A binder for this site on a cyanobacterial hydrogenase maturation protease faced a mixed chemical problem. Aromatic and aliphatic side chains lay among polar and acidic groups, spread over helices and loops. Covering such a surface removes water from both kinds, and buried polar groups generally need new partners. No experiments stood behind the structures or binding outcomes described here; all were computed predictions.

Target sequence: MNTTFSNDQNHINLVIGYGDKKKSDEGAGCHVAELIKQQKSENIEAVSVSNLTPSLASLIVQAKIVIFINTYELFENMQSEIIVKHFLANHELTNTEIDYPGSPDSLLSFVNATYDDEPNAFWIQIPATNHYNGDDFSNLTQQAIEDTIDYLKQEKIITH

Starting 70-residue minibinder: MKFEFLSPEAKELIKILLNLFKKLALAKDEEESEKFFKKFKKAYKKARKYLSREELKEIFKDYFRKVFRR

Backbone model:
């Protein structure tokens, strides 16, 4: 029994928003995490970071569900919808040695290799078009932020 | 644990690896994390000459529990 989890009886949902908050749309994942953090729900933890790092592993192992949220570059001819990926536990069991955990895939592999844990994980990518310095979101990205919140509510990861 | 059967070289590598594991957990930013990760990866590869992936997972798991007993 992990002592961290036996203290609460309840496993938390963890939201990790990441990206550059100073480059407009690139901060969208961080913004979602900050909105969720403001809810102060007992069952939900949210963190906003510039980059994924190994230090997040100790939080990840305490969570039942982990949601990574960042952005993707929107090109012409692409749909402007959020992209949601559900990780299968076996993705971390490759022949490859550990790599720097700068992406959800590599961070989950690091967590498995060092903390011996396989959390239920999702990755949401918000479309981004505005990369200039600033903290304004394009209309497209603002809509996708709202879509991300709606998705998390529909999946019961966050509350109203 | 089977540490008493490991060579002094293997025991020293494991000490280095665990120290780097702790530094990674406590790193303040990406620059610090990348610096320590490069060292961690090298130490991990060397440690794999003496210990399986599963044995190292046990060592990290035990160490993690000890670090969280503050």
């Amino acid at each position: 029994m992990n002592t961290t989890f036996s203290n609460d009886q309840n496993h938390i949902n963890l939201v990790i928003g990441y990206g550059d908050k100073k480059k407009s749309d690139e901060g969208a994942g961080c913004h979602v995490a900050e909105l969720i953090k403001q809810q102060k729900s007992e069952n939900i933890e949210a963190v906003s970071v510039s980059n994924l790092t190994p230090s997040l592993a100790s939080l990840i192992v305490q969570a039942k569900i982990v949601i990574f949220i960042n952005t993707y570059e929107l090109f012409e001819n692409m749909q402007s919808e959020i992209i949601v990926k559900h990780f299968l536990a076996n993705h971390e069991l490759t022949n490859t040695e550990i790599d720097y955990p700068g992406s959800p895939d590599s961070l989950l592999s690091f967590v498995n290799a060092t903390y011996d844990d396989e959390p239920n994980a999702f990755w949401i990518q918000i479309p981004a078009t505005n990369h200039y310095n600033g903290d304004d979101f394009s209309n497209l990205t603002q809509q996708a932020i709202e879509d991300t919140i709606d998705y998390l509510k529909q999946e019961k990861i966050i509350t109203h | 644990m089977k540490f008493e059967f490991l060579s002094p070289e293997a025991k020293e590598l494991i000490k280095i690896l665990l120290n780097l594991f702790k530094k990674l957990a406590l790193a303040k930013d990406e620059e610090e994390s990348e610096k320590f990760f490069k060292k961690f990866k090298k130490a991990y590869k060397k440690a794999r000459k003496y210990l399986s992936r599963e044995e190292l997972k046990e060592i990290f798991k035990d160490y993690f529990r000890k670090v969280f007993r503050r």

In the starting model, the binder's first helix set Phe21 against target Thr114 and Tyr115, and Leu24 against target Pro54 and Phe110. Its second helix laid Phe37 along the target loop from Ile98 to Pro101, while its third paired Lys57 with target Asp116. Each variant carried binder mutations made on the incumbent, the best design so far, and was compared with it.

## Variant 1

Phe21→Tyr + Lys57→Asp was predicted to impair binding. The binder adopted a different pose, with residue 21 moving from target Thr114 and Tyr115 to Pro54 and Phe110. Residue 57 lost its hydrogen bond to target Asn112 and salt bridge to Asp116. Repulsion between the aspartates may have contributed.

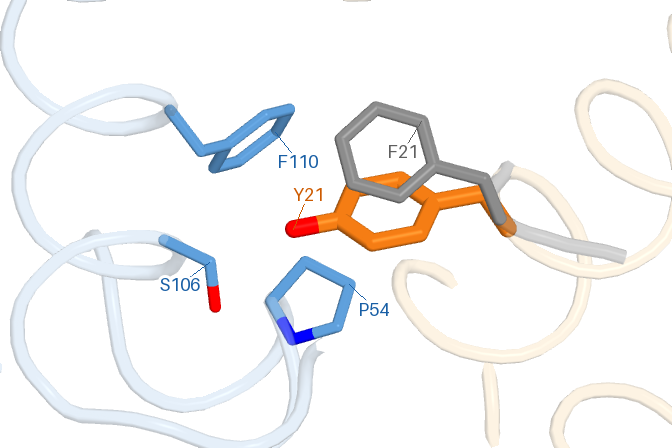
Phe21→Tyr near target Pro54, Ser106 and Phe110, with the old binder laid onto the new pose, the old side chain gray, the new orange and target residues blue. Each close-up shows one of several predicted models, with close polar atoms joined by dashes; the discussion ignores those that don't recur across predictions.

## Variant 2

Predicted binding was impaired by Phe21→Leu + Phe37→Tyr + Lys61→Val. In a shifted pose, binder Leu21 kept target Thr114 but lost Tyr115, and binder Tyr37 gained target Pro54 while leaving Ile98, Asp99 and Tyr100. New packing by binder Val61 against target Tyr115 and Asp116 apparently did not compensate.

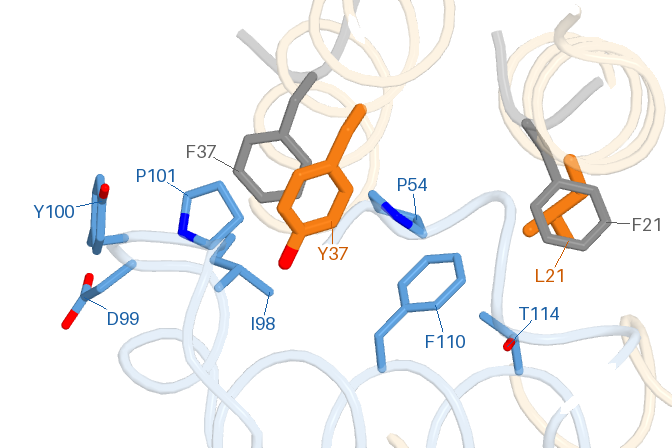
Phe37→Tyr + Phe21→Leu with target Pro54, Ile98 through Pro101, Phe110 and Thr114.

## Variant 3

Phe21→Glu + Glu30→Asn + Lys57→Asn was predicted to impair binding severely. No reliable complex emerged. The mutations put a charge at a hydrophobic contact, shortened the hydrogen-bond partner of target Asn51 and removed the countercharge to target Asp116, any of which could have mattered.

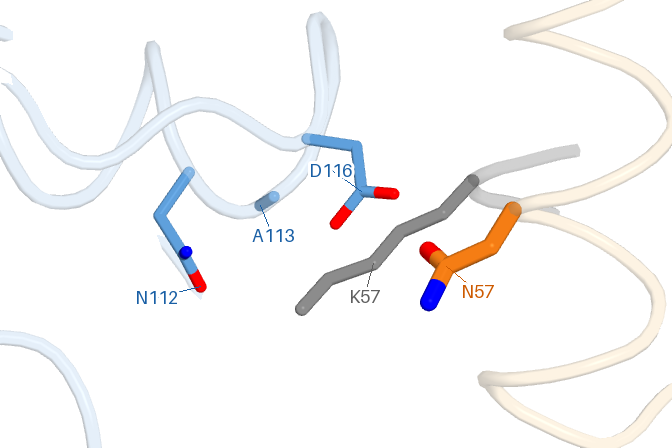
Lys57→Asn laid onto the incumbent's pose beside target Asn112, Ala113 and Asp116.

## Variant 4

With Leu24→Gln + Arg48→Ala + Arg53→Pro, a large impairment of binding was predicted. The binder could not be placed with confidence. A polar amide probably suited target Pro54 and Phe110 less well than leucine, and proline, which lacks a backbone hydrogen-bond donor, may have disturbed the binder's third helix.

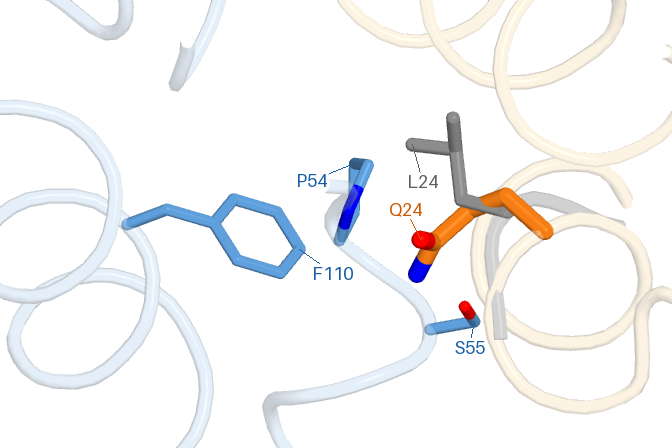
Leu24→Gln beside target Pro54, Ser55 and Phe110.

## Variant 5

Ser33→Tyr + Lys57→Phe + Phe68→His was predicted to impair binding greatly. The pose became uncertain. Phenylalanine could not reproduce the lysine's polar bonds to target Asn112 and Asp116, and tyrosine may have crowded target Tyr100, where the serine had rested. Binder Phe68 had made no lasting target contact.

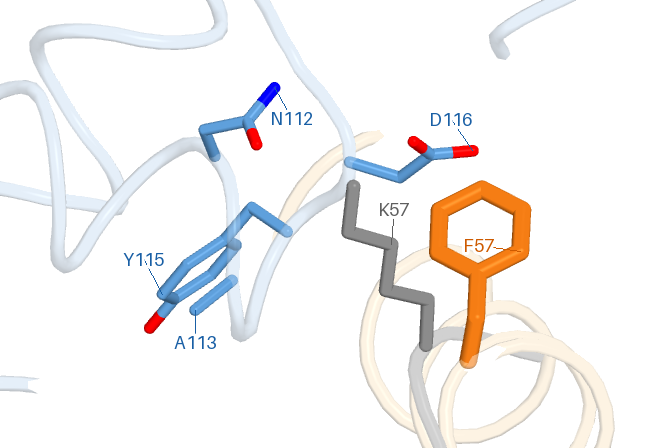
Lys57→Phe laid onto the incumbent's pose near target Asn112, Ala113, Tyr115 and Asp116.

## Variant 6

Ala25→Leu + Arg53→Lys was predicted to improve binding greatly, and this variant became the incumbent. In the first helix, alanine had only grazed target Ser55 and Tyr115, whereas leucine reached Phe110, plausibly extending the hydrophobic cover of that ring. In the third, arginine had brushed target Thr94 and Asn95, whereas lysine formed a salt bridge to Glu92 and a hydrogen bond to Asn112.

The pose also shifted, bringing binder Phe21 onto target Phe110 and taking binder Phe37 off target Ile98. The contributions of the two mutations could not be separated.

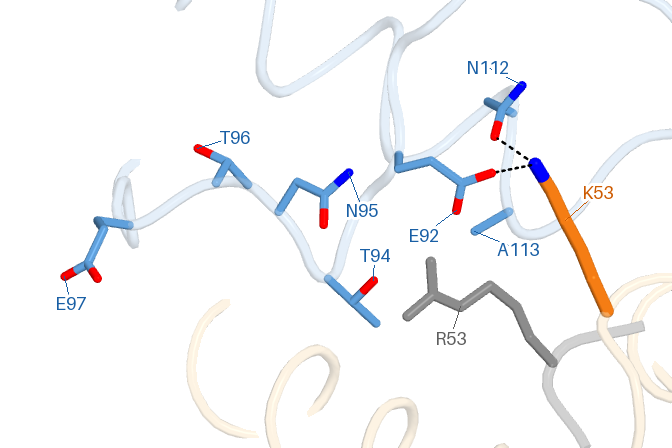
Arg53→Lys with target Glu92, Thr94 through Glu97, Asn112 and Ala113.

## Variant 7

Ala27→Asn + Glu30→Tyr + Phe37→Leu left predicted binding essentially unchanged, so the incumbent stayed. Binder Tyr30 traded target Tyr100 for Pro101 and Gly102, hydrogen bonding to the Pro101 backbone, and binder Leu24 gained a backbone hydrogen bond with target Ser55. However, Leu37 lost most of the phenylalanine's packing, and binder Lys41 lost its salt bridge to target Asp99. Gains and losses may have cancelled.

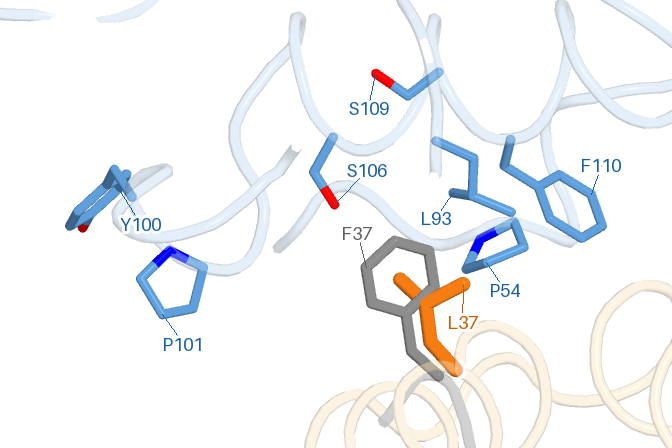
Phe37→Leu among target Pro54, Leu93, Tyr100, Pro101, Ser106 and Phe110.

## Variant 8

Leu24→Met + Glu30→Ser + Tyr44→Ile sharply impaired predicted binding. Without a dependable pose, the cause remained open. Serine was probably too short to keep the hydrogen bond to target Tyr100, isoleucine offered less surface to target Leu93, Thr94 and Ala113, and methionine brought a more flexible chain to target Pro54 and Phe110.

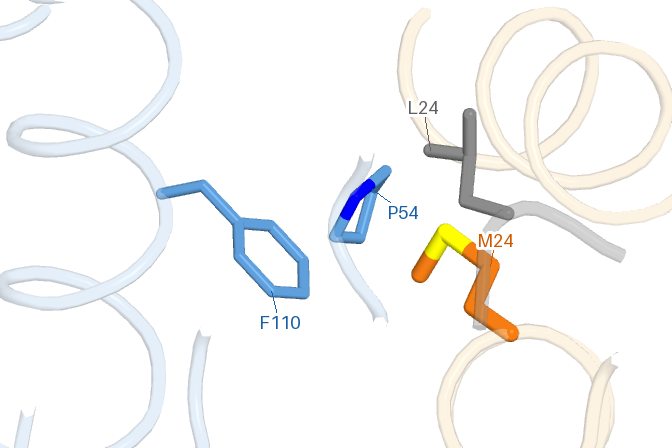
Leu24→Met beside target Pro54 and Phe110.

## Variant 9

Ala27→Asn + Glu30→Tyr + Glu34→Ser was predicted to improve binding, and all three mutations were carried forward. Binder Tyr30 kept target Asn51 and exchanged Tyr100 for Pro101 and Gly102, residues that can lie close against an aromatic ring. Binder Ser34 largely withdrew from target Tyr100 and Pro101. Asn27, in a binder loop, only skimmed the target, but nearby Leu24 again formed a backbone hydrogen bond with target Ser55.

The advantage over variant 7 could have come from keeping Phe37, introducing Ser34, or both.

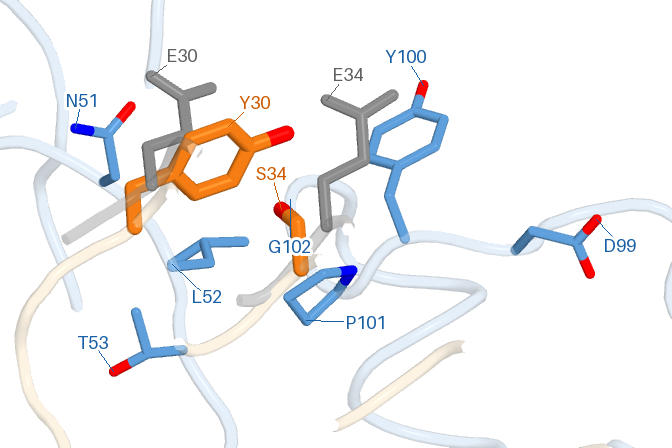
Glu30→Tyr + Glu34→Ser with target Asn51 through Thr53 and Asp99 through Gly102.

## Variant 10

For Phe40→His + Lys45→Asp, the prediction was severely impaired binding. No trustworthy pose was found. Binder Phe40 had rested against target Leu93, Phe110 and Thr114, a largely nonpolar patch that probably suited histidine poorly. Aspartate also shortened the side chain beside target Thr94 and reversed its charge.

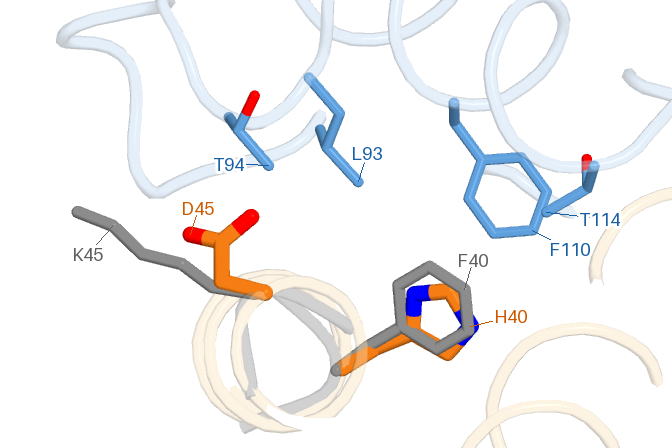
Phe40→His + Lys45→Asp laid onto the incumbent's pose near target Leu93, Thr94, Phe110 and Thr114.

## Variant 11

Lys41→Tyr + Tyr44→Arg was predicted to impair binding greatly. The lysine had hydrogen bonded to the backbone of target Thr96 and Ile98 and paired with Asp99; tyrosine kept only the packing against Leu93. Binder Arg44 retained target Ala113 but lost Leu93 and Thr94. Binder Phe37 and Phe40 also lost contacts, suggesting a loosening along the second helix.

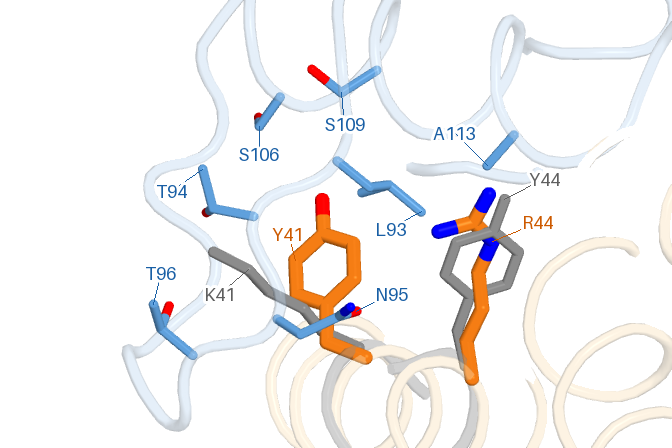
Lys41→Tyr + Tyr44→Arg with target Leu93 through Thr96, Ser106, Ser109 and Ala113.

## Variant 12

Asn27→Asp + Ser34→Ala + Phe60→Leu strongly impaired predicted binding. Binder Ala34 met target Pro101, but Asp27 made no stable contact and Leu60 lost target Thr114. The pose shifted, pulling binder Phe21 from target Thr114 and binder Leu24 from target Ser55 and Phe110. New packing by binder Phe36 on target Pro54 and Phe110 seemed insufficient to compensate.

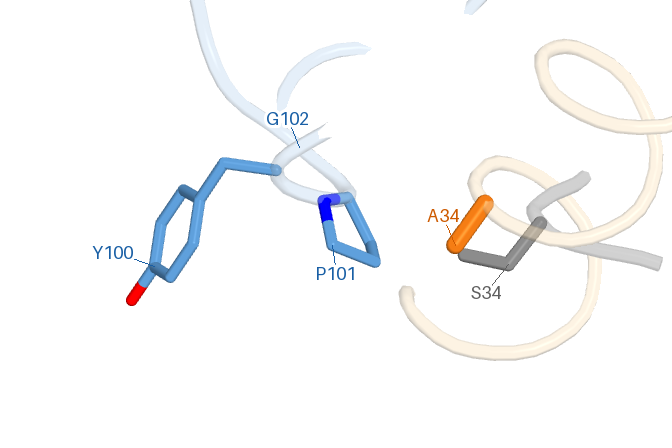
Ser34→Ala beside target Tyr100, Pro101 and Gly102.

## Variant 13

Leu24→Ile + Ser33→His was predicted to impair binding by a wide margin. Isoleucine still touched target Pro54 and Phe110, and histidine extended the serine's contact with target Thr53 to Pro54 and Ser55. Yet residue 24 lost its backbone hydrogen bond to target Ser55, and binder Tyr30 lost target Gly102. Isoleucine's branching near the backbone or histidine's bulk may have disturbed the fit.

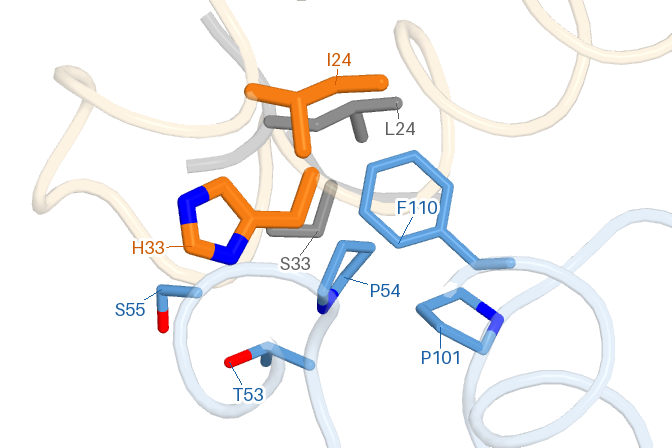
Leu24→Ile + Ser33→His with target Thr53, Pro54, Ser55, Pro101 and Phe110.

## Variant 14

After Leu25→Phe + Lys57→Arg + Phe60→Tyr, predicted binding was greatly impaired. Binder residue 25 left target Phe110 for Thr3 and Ser58, perhaps because the ring did not fit where leucine had. Binder Arg57 preserved the hydrogen bonds to the backbone of target Asn112 and Tyr115, and binder Tyr60 still met target Thr114. The contacts only partly explained so large a loss.

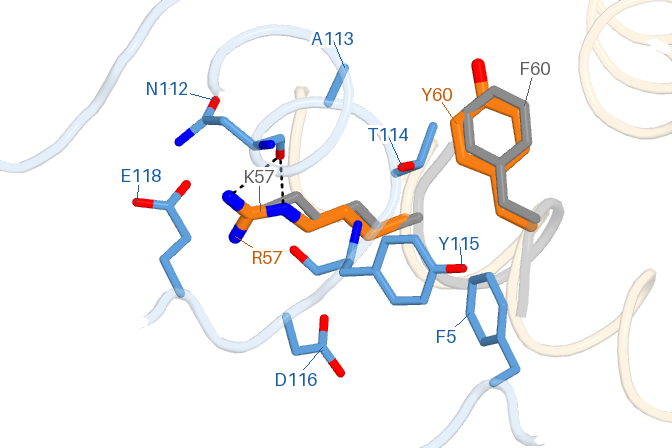
Lys57→Arg + Phe60→Tyr with target Phe5 and Asn112 through Asp116.

## Variant 15

Tyr30→Arg + Lys38→Ala + Lys61→Trp was predicted to impair binding. Arginine hydrogen bonded to target Tyr100 but gave up Pro101 and Gly102, while alanine still touched target Asp99. Tryptophan lost both the lysine's packing against target Phe5 and its salt bridge to Asp116, so binder positions 30 and 61 seemed the likelier causes.

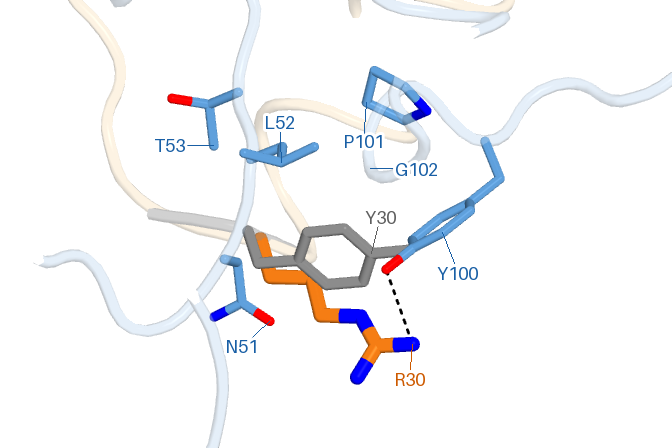
Tyr30→Arg with target Asn51 through Thr53 and Tyr100 through Gly102.

## Variant 16

Phe21→Tyr + Leu24→Met + Phe60→Ile severely impaired predicted binding. All three side chains kept their packing partners among target Pro54, Phe110 and Thr114. The backbone hydrogen bond to target Ser55 disappeared, however, and binder Tyr30 lost target Pro101. These modest changes did not clearly account for the size of the effect.

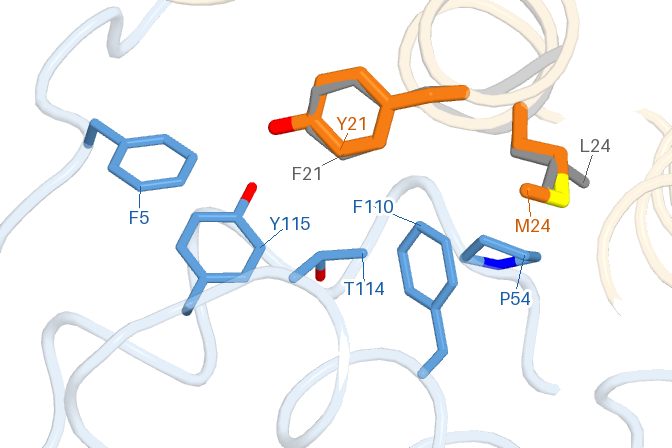
Phe21→Tyr + Leu24→Met with target Phe5, Pro54, Phe110, Thr114 and Tyr115.

## Variant 17

Leu24→Ile + Lys28→Leu + Ser33→Gly was predicted to impair binding greatly. The complex could not be modelled reliably. Glycine removed the side chain that had met target Thr53 and may have destabilized the binder's second helix, while isoleucine reshaped the surface facing target Pro54 and Phe110. The replaced loop lysine had made only glancing contact.

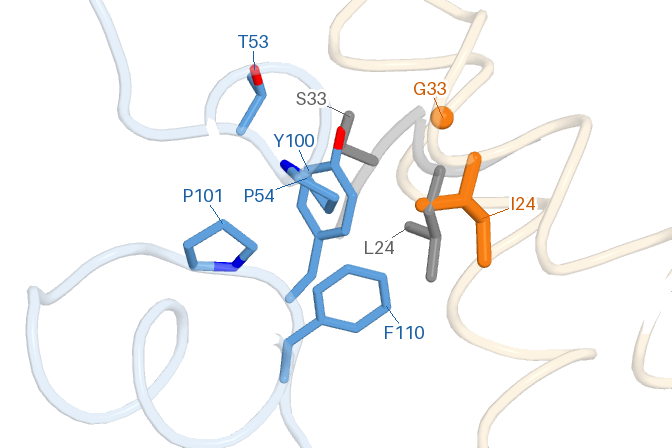
Leu24→Ile + Ser33→Gly with target Thr53, Pro54, Tyr100, Pro101 and Phe110.

## Variant 18

Tyr30→Phe + Phe37→Leu + Phe64→His made little difference to predicted binding and was not kept. Binder Phe30 retained target Asn51, Pro101 and Gly102, suggesting that the hydroxyl was dispensable. Binder Leu37 packed against only target Pro54 and Pro101, and binder His64 largely released target Thr3, Thr4 and Phe5. Binder Ser34 gained target Pro101, but the contacts did not fully explain this tolerance.

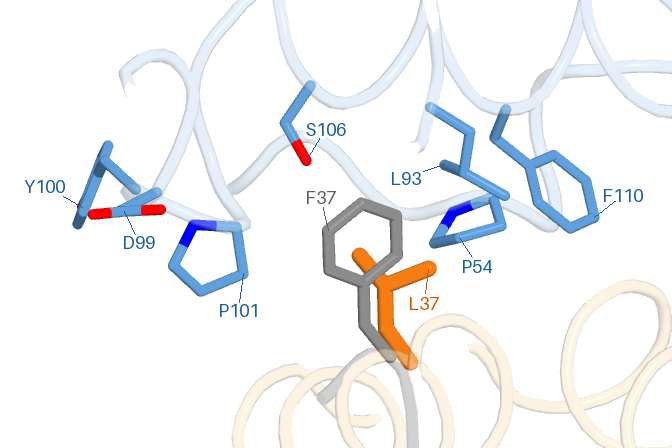
Phe37→Leu among target Pro54, Leu93, Asp99 through Pro101, Ser106 and Phe110.

## The resulting design

The best design was variant 9, which carried Ala25→Leu + Ala27→Asn + Glu30→Tyr + Glu34→Ser + Arg53→Lys. Its interface was confidently modelled, and it was predicted to bind far better than the start.

Final sequence: MKFEFLSPEAKELIKILLNLFKKLLLNKDYEESSKFFKKFKKAYKKARKYLSKEELKEIFKDYFRKVFRR

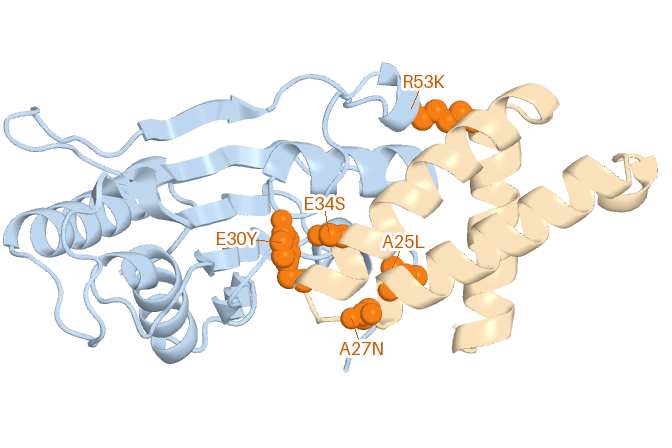
The final complex, with the target pale blue, the binder pale orange and side chains that differ from the start as orange spheres.

The predictions favored a hydrophobic center, with binder Phe21, Leu24, Leu25, Phe37 and Phe40 around target Phe110, binder Phe60 on target Thr114, and binder Tyr44 on target Leu93. They also favored an aromatic ring at binder position 30 against target Pro101 and Gly102, with small serines at 33 and 34. Around this center they favored positive side chains facing target acids: Lys41 at target Asp99, Arg48 and Lys53 at target Glu92, and Lys61 at target Asp116. Binder Lys57 added hydrogen bonds to the target backbone.

Because mutations always came in groups, each preference remained an inference. Leucine at 37 and histidine at 64 were tolerated in the combinations tried. The predictions argued against polar residues in the hydrophobic center, removal of the salt-bridging lysines, and loss of the backbone hydrogen bond between binder Leu24 and target Ser55. Every variant that altered binder Phe21, Leu24, Ser33, Lys57 or Phe60 was predicted to impair binding, even when the replacement was chemically similar.